A nanobody against a YmaF-like protein

A phenylalanine on a strand, with an arginine on a nearby loop, marked the binding site on this YmaF-like protein from Bacillales. Every structure and binding effect here came from computer prediction, not measurement.

Target: MEIPVTGFVVNNNDSDSEHSHILYLTSWNGIPIHVHEFKGVTSFDVGHDHRYASKTEPAPSGVQHVHRYCTFTSVDNEHRHLIKGVTGPAIPLRGGGHFHCFEGCTTVSGAIPHTHEYSGKTGDALDC

Starting nanobody: QVQLQESGGGSVQAGGSLRLSCVASGSIISGYFMDWYRQAPGKQRELVAGIDRMDATAYGDFVKGRFTISRDNAKNTVYLQMDSLKPEDTAVYYCAATDRYSDTPLPLYWGHGTQVTVSS

Modelled complex:
């Protein structure tokens, strides 16, 4: 018996000629989803840094997964940057739950164009 | 492809409050980063506030806790609550949207703006 997975594409269905897998279209018994908080301070570049704090996009609980994230930094020195990317895989915590590592570079911004680096670990899963 | 329409601007005395609204059509705002910008005569457009798709917010330094951005996805509407207004806040205020695929710091979609005038 297959278990429906709603809201997620299990296989990449971008193939031109191939049709594929059952698209799970119902939420009536959907798999739980969750998010993680992530926050931090970027690298110090061009005389400043930025703070960020948001939540990842949701992902299915109970299977191996990653989370996409996309947010803005704080506004400092009259600009902000975009932080977007994909976390690493889930890393289990004892007692249940998990976290993800994340890292990347911001988008270019500022009167003098520049970027910042960021990295960190998410908080534990937040059940929806 | 999203169209944005601001409302709620007007004239108010210093110390007063206004609430701006931005109604979106053509797409669902829950998929967008939403911003308020403003532009005073002879000045560059500047970021007032932004809200990401997960409701995290950021504000321009000049806001100093006086303004609050929020959104109501059910009404496809973004708000800017402006309190403790100063004459320096006089400007045209613009609602703006950026989809998550953009790599630019500037929004792709803009409303037509609403005038806010704060008298001393």
């Amino acid at each position: 018996m297959e278990i429906p997975v709603t809201g997620f594409v299990v296989n990449n269905n971008d193939s031109d000629s191939e049709h594929s897998h059952i698209l799970y279209l119902t939420s009536w018994n959907g798999i739980p989803i969750h998010v993680h908080e992530f926050k931090g301070v970027t690298s110090f570049d061009v005389g400043h840094d930025h703070r960020y704090a948001s939540k990842t996009e949701p992902a299915p609980s109970g299977v191996q997964h990653v989370h996409r994230y996309c947010t803005f930094t704080s506004v400092d020195n009259e600009h902000r940057h975009l932080i977007k990317g994909v976390t690493g895989p889930a890393i289990p915590l004892r007692g249940g739950g998990h976290f993800h590592c994340f890292e990347g570079c911001t988008t270019v911004s500022g009167a003098i164009p520049h970027t910042h680096e960021y990295s960190g670990k998410t908080g534990d899963a937040l059940d929806c | 492809q999203v169209q944005l329409q601001e409302s709620g601007g007007g004239s108010v005395q210093a110390g007063g409050s206004l609430r701006l609204s931005c109604v979106a059509s053509g797409s669902i705002i829950s998929g967008y980063f939403m911003d308020w910008y403003r532009q005073a005569p002879g000045k560059q457009r500047e970021l007032v506030a932004g809200i990401d798709r997960m409701d995290a917010t950021a504000y321009g330094d000049f806001v100093k806790g006086r303004f609050t951005i929020s959104r109501d996805n059910a009404k496809n509407t973004v708000y800017l609550q402006m309190d403790s207004l100063k004459p320096e806040d006089t400007a045209v205020y613009y609602c703006a949207a950026t989809d998550r695929y953009s790599d630019t710091p500037l929004p792709l979609y803009w409303g037509h703006g609403t005038q806010v005038t704060v008298s001393s």

Numbering runs sequentially along each chain, without an antibody scheme. Replacements are always in the binder, and the baseline is the best design so far.

Mutant 1. In A56Q/Y59L, both in CDR2, the alanine had rested against target S54 and the tyrosine had grazed target V75. Predicted affinity turned out lower. The model could not place the mutant reliably. Glutamine may have crowded a spot suited to alanine, but the two effects were not separable.

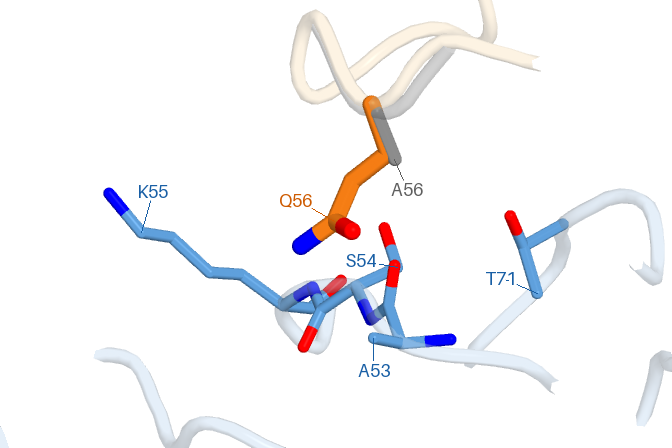
A56Q overlaid on the earlier pose near target S54 and K55, with the old side chain gray, the new one orange and target residues blue. In every panel, a dashed line is a polar contact in that particular model; some don't hold up in repeat predictions, and the text doesn't count them.

Mutant 2. R53L/A58N replaced a CDR2 arginine salt-bridged to target E57 and an alanine that brushed target T73. The predicted outcome was an improvement, and this became the baseline. L53 had no stable partner, while N58 hydrogen-bonded to target R80. The binder shifted, bringing its P105 against target F72 and breaking its S102 backbone bond to target K84. The new bond to R80 may have outweighed the losses.

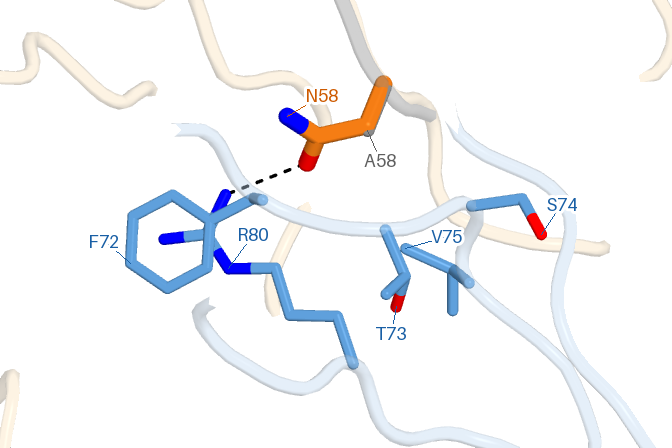
A58N near target F72, T73 and R80, with the old binder overlaid on the new pose.

Mutant 3. D52L replaced the CDR2 aspartate that hydrogen-bonded to target S54 and T71. The predicted verdict was a severely impaired binder. No dependable pose emerged. Leucine is similar in size but cannot accept hydrogen bonds, so it probably left those hydroxyls unsatisfied.

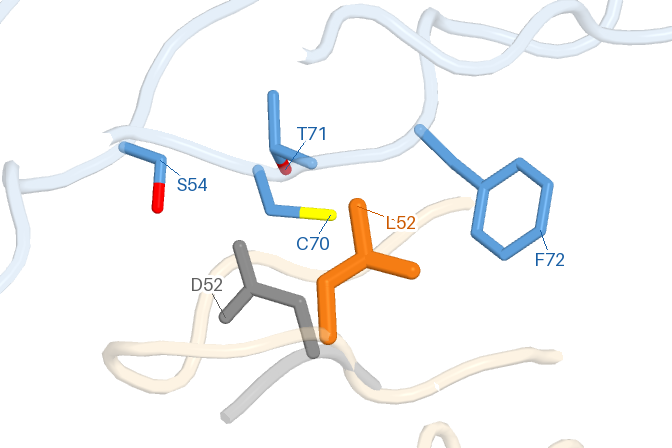
D52L overlaid on the earlier pose near target S54 and T71.

Mutant 4. P105Y replaced a CDR3 proline lying against target F72 and T107. Compared with the baseline, it produced looser predicted binding. Tyrosine kept only F72, and the binder moved, losing contact between its F33 and target T71 and the salt bridge from its D103 to target K84. Proline's compact, rigid ring may have held the loop in place.

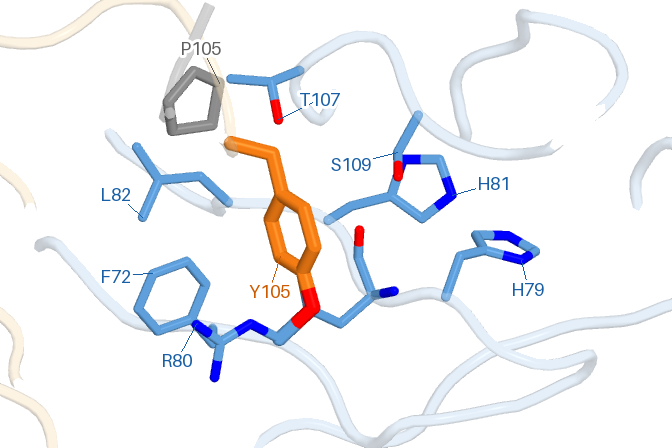
P105Y near target F72, L82 and T107.

Mutant 5. N58T/L106E changed the asparagine bonded to target R80 and a CDR3 leucine with no lasting contact. With both, engagement was expected to be impaired. T58 only skimmed target F72 and T73, and E106 found no partner. Binder L47 gained contact with target V75, and the P105 backbone bonded to R80. Threonine was probably too short to do asparagine's job, though L106E may have contributed.

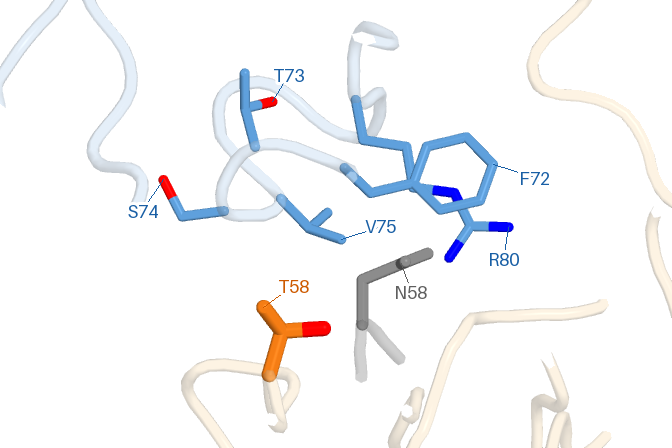
N58T near target F72, T73 and R80.

Mutant 6. S27L/Y32R altered two CDR1 residues without consistent target contacts. Modelled affinity came out lower. L27 just reached target N13, and R32 engaged nothing steadily. The contacts did not explain the loss.

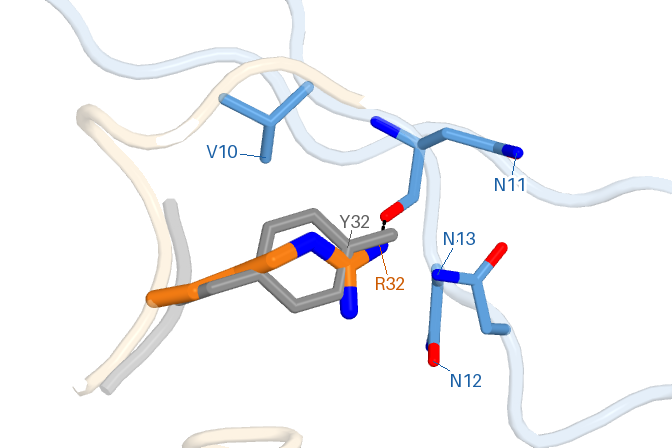
Y32R near target N11, N12 and N13.

Mutant 7. D52E/Y109F lengthened the aspartate bonded to target S54 and T71 and changed a noncontacting CDR3 tyrosine. The computed outcome was a large loss. E52 kept T71 and reached target F72, including its backbone, but gave up S54. The pose moved, parting binder F33 from T71, while F109 stayed out of contact. Keeping the charge apparently did not make up for the extra length.

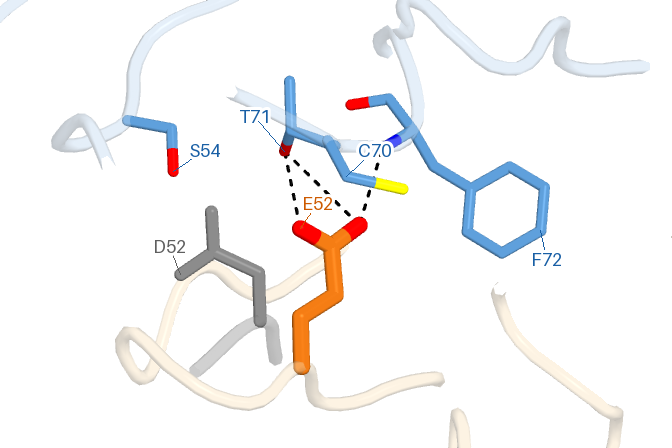
D52E near target S54, T71 and F72.

Mutant 8. G31F/R100Y replaced a noncontacting CDR1 glycine and a CDR3 arginine. The arginine had formed a salt bridge with target E57 and a backbone bond to target K84, while sitting near the like-charged target R68. The prediction was an impaired binder. In a shifted pose, F31 grazed target V9 and Y100 lay against target C70. Losing the salt bridge plausibly cost more than relieving the repulsion gained.

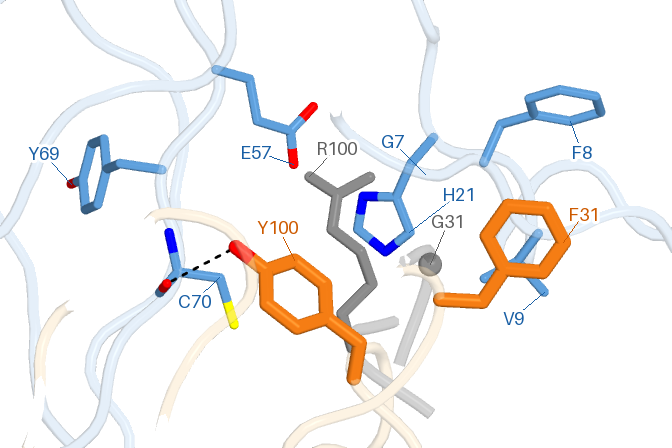
R100Y and G31F near target V9, E57 and C70.

Mutant 9. D52H/Y59V replaced the aspartate bonded to target S54 and T71 and the tyrosine at the edge of target V75. Predicted binding was far looser than the baseline's. The placement was too uncertain to assign contacts. Given mutant 3, losing the aspartate was the likelier cause.

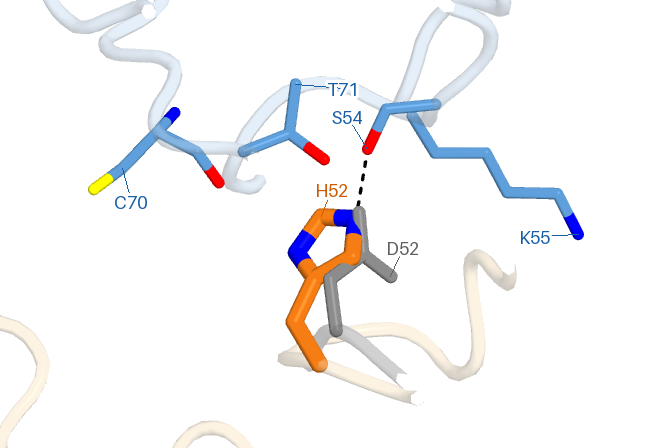
D52H near target S54 and T71.

Mutant 10. S27T/F33Y changed a noncontacting serine and the CDR1 phenylalanine nestled against target C70, T71, F72 and L82. Engagement was expected to be badly impaired. T27 made no steady contact. Y33 hydrogen-bonded to the backbone of C70 and T71, the pose shifted, and binder S102 regained target K84. Despite these bonds, the added hydroxyl may have been awkward in a tight, largely nonpolar patch.

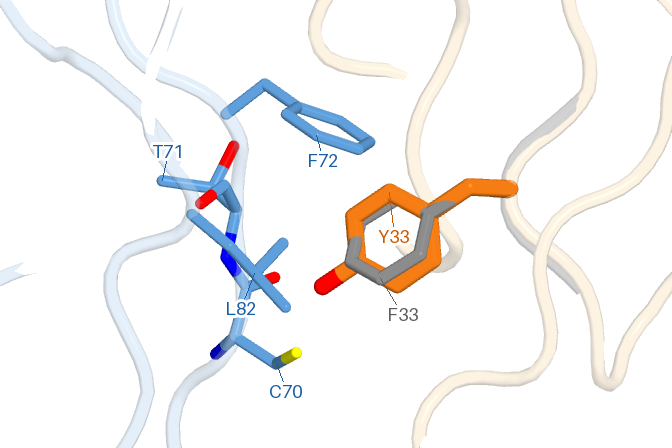
F33Y near target C70, T71, F72 and L82.

Mutant 11. D55G/T98I replaced a CDR2 aspartate and a CDR3 threonine, neither in regular contact with the target. Predicted affinity was higher, and both replacements entered the baseline. I98 settled against target F72, while G55 had no partner. Extra nonpolar contact could explain the gain, but so could glycine easing the CDR2 turn.

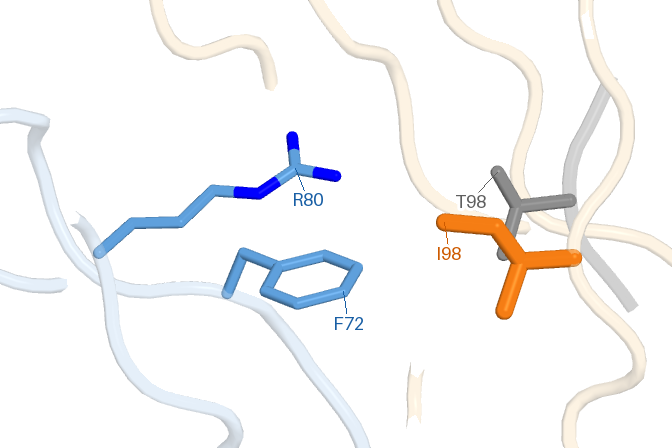
T98I near target F72 and R80.

Mutant 12. D35S/R100I removed the binder's salt bridges to target R80 and E57, respectively. The modelled outcome was a large loss. S35 still hydrogen-bonded to R80, and I100 met target C70 and L82, with a backbone bond to K84. The pose shifted: binder D52 and N58 gained contact with target T71 and F72, and P105 traded F72 for T107. These contacts apparently could not replace the charge pairs.

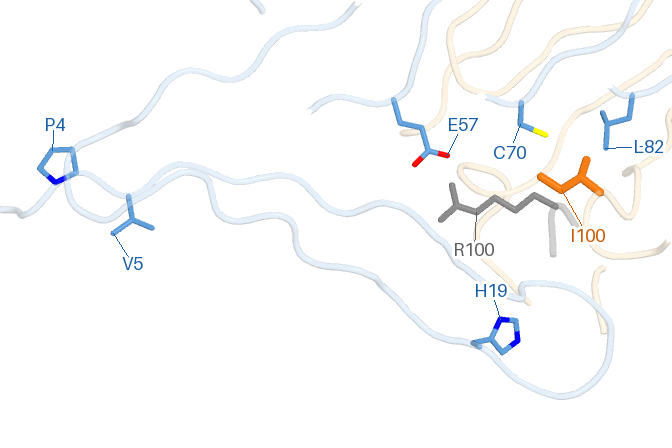
R100I near target E57, C70 and L82.

Mutant 13. F33I replaced the ring lying against target C70, T71, F72 and L82. The predicted verdict was an improved binder, which became the baseline. I33 kept all but L82. As the binder reseated, its D52 closed on T71 and F72 and its N58 on F72, while I98 and P105 left F72 and P105 also left L82. The smaller nonpolar side chain probably let CDR2 sit closer.

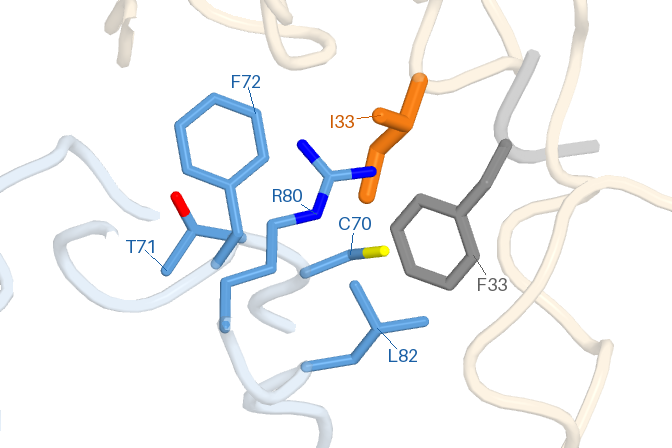
F33I near target C70, T71, F72 and L82.

Mutant 14. Y59K replaced the tyrosine that brushed target V75. Predicted binding was about equivalent, so the baseline stood. Lysine brushed V75 too, suggesting a peripheral position that tolerated charge.

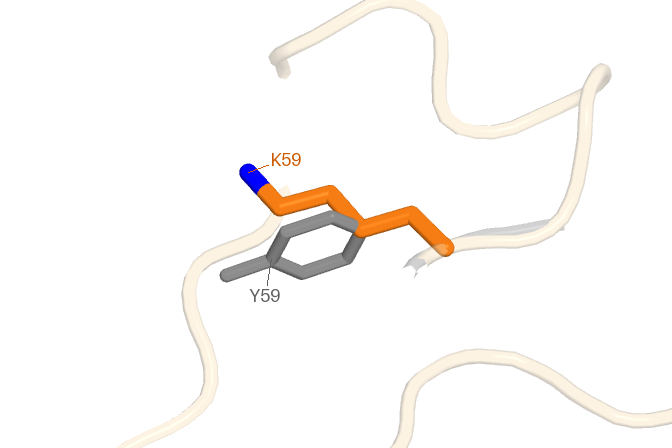
Y59K with the old binder overlaid on the new pose and no target residue close enough to draw.

Mutant 15. L53W/D99S replaced a leucine that lightly met target E57 and C70 and a CDR3 aspartate with a backbone bond to target K84. Engagement was predicted to fall sharply. W53 leaned on E57 and bonded to the C70 backbone, while S99 met target N13. The binder moved, pulling its I33 off C70 and T71 and loosening its D52 against T71. The bulky indole may have wedged the central contacts apart, though D99S was not tested alone.

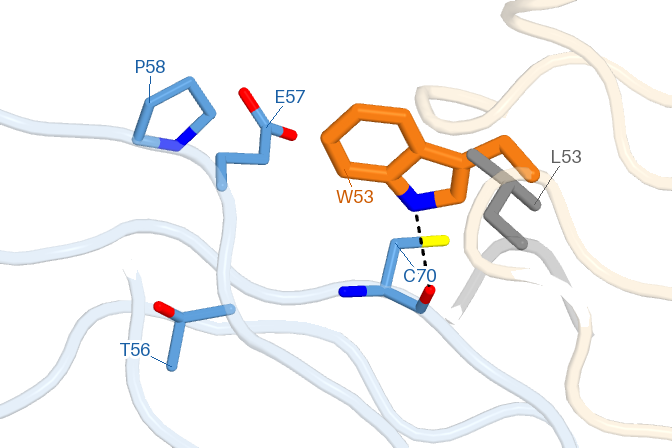
L53W near target E57 and C70.

Mutant 16. D35S/D52F replaced the aspartate paired with target R80 and the one bonded to target S54 and T71. Computed affinity turned out much lower. The binder adopted a different pose, with F52 against target G88, C101, F102 and E103, and S35 grazing target P89. Without these polar anchors, the original site apparently no longer held it.

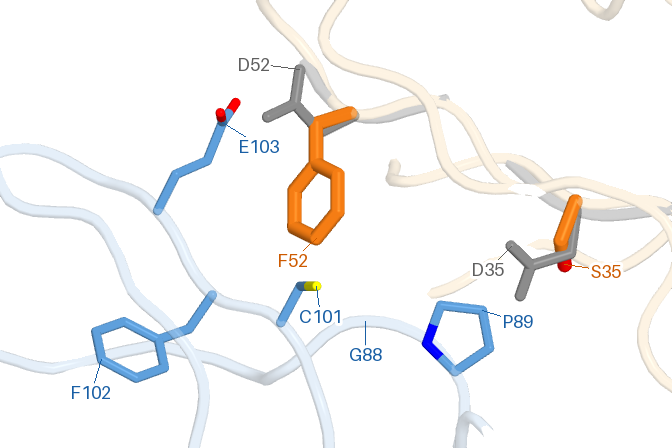
D52F and D35S near target G88, P89 and F102, with the old binder overlaid on the new pose.

Mutant 17. D52G/T104W replaced the aspartate bonded to target S54 and T71 and a CDR3 threonine that skimmed target L82. The predicted outcome was a large loss. G52 only grazed target F72, W104 still just skimmed L82, and a shift took binder I33 off T71. The missing aspartate bonds were again the likely cause.

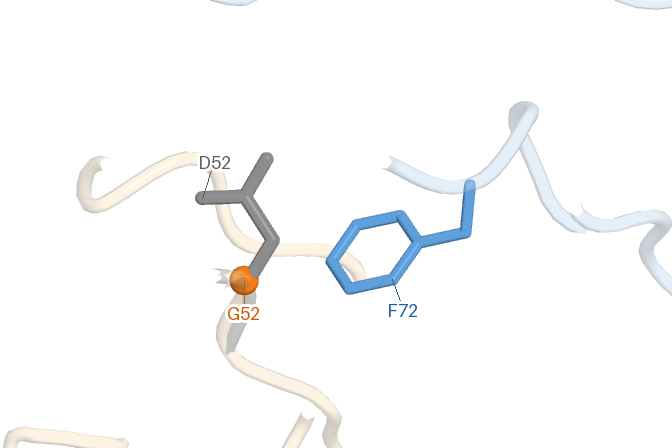
D52G near target F72, with the old binder overlaid on the new pose.

The best design was mutant 13, carrying F33I/R53L/D55G/A58N/T98I. Its predicted binding was far better than the start's, and its interface was confidently modelled.

Final nanobody: QVQLQESGGGSVQAGGSLRLSCVASGSIISGYIMDWYRQAPGKQRELVAGIDLMGATNYGDFVKGRFTISRDNAKNTVYLQMDSLKPEDTAVYYCAAIDRYSDTPLPLYWGHGTQVTVSS

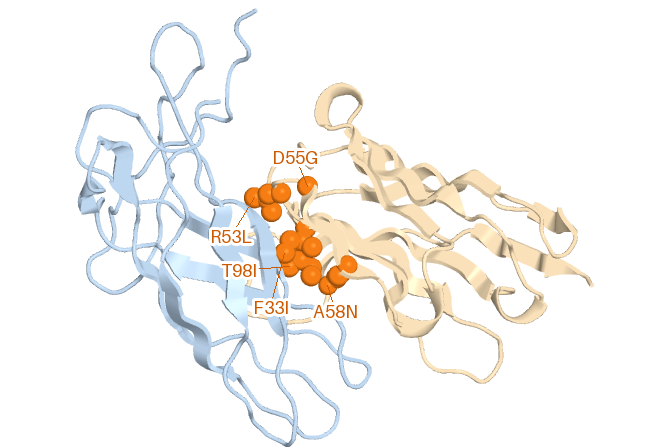
The final complex, with the target pale blue, the binder pale orange and side chains that differ from the start as orange spheres.

For this target, the predictions favored compact nonpolar contacts ringed by well-placed polar groups. Binder position 33 did best as isoleucine, against target C70, T71 and F72. Position 52 needed aspartate for target S54 and T71, and every mutant that replaced it was predicted to be far weaker. Asparagine at 58 bonded to target R80 and the T73 backbone. The salt bridges from binder D35 to target R80 and binder R100 to target E57 appeared worth keeping, though neither was tested alone. Binder I98 and P105 added nonpolar contact with target L82 and V108, while position 59 tolerated lysine.

The predictions argued against tyrosine at 105 and, from paired replacements only, against tyrosine at 33, tryptophan at 53 and glutamine at 56. New contacts were a poor trade when they displaced the binder from the target's C70 to F72 strand or cost it a polar anchor.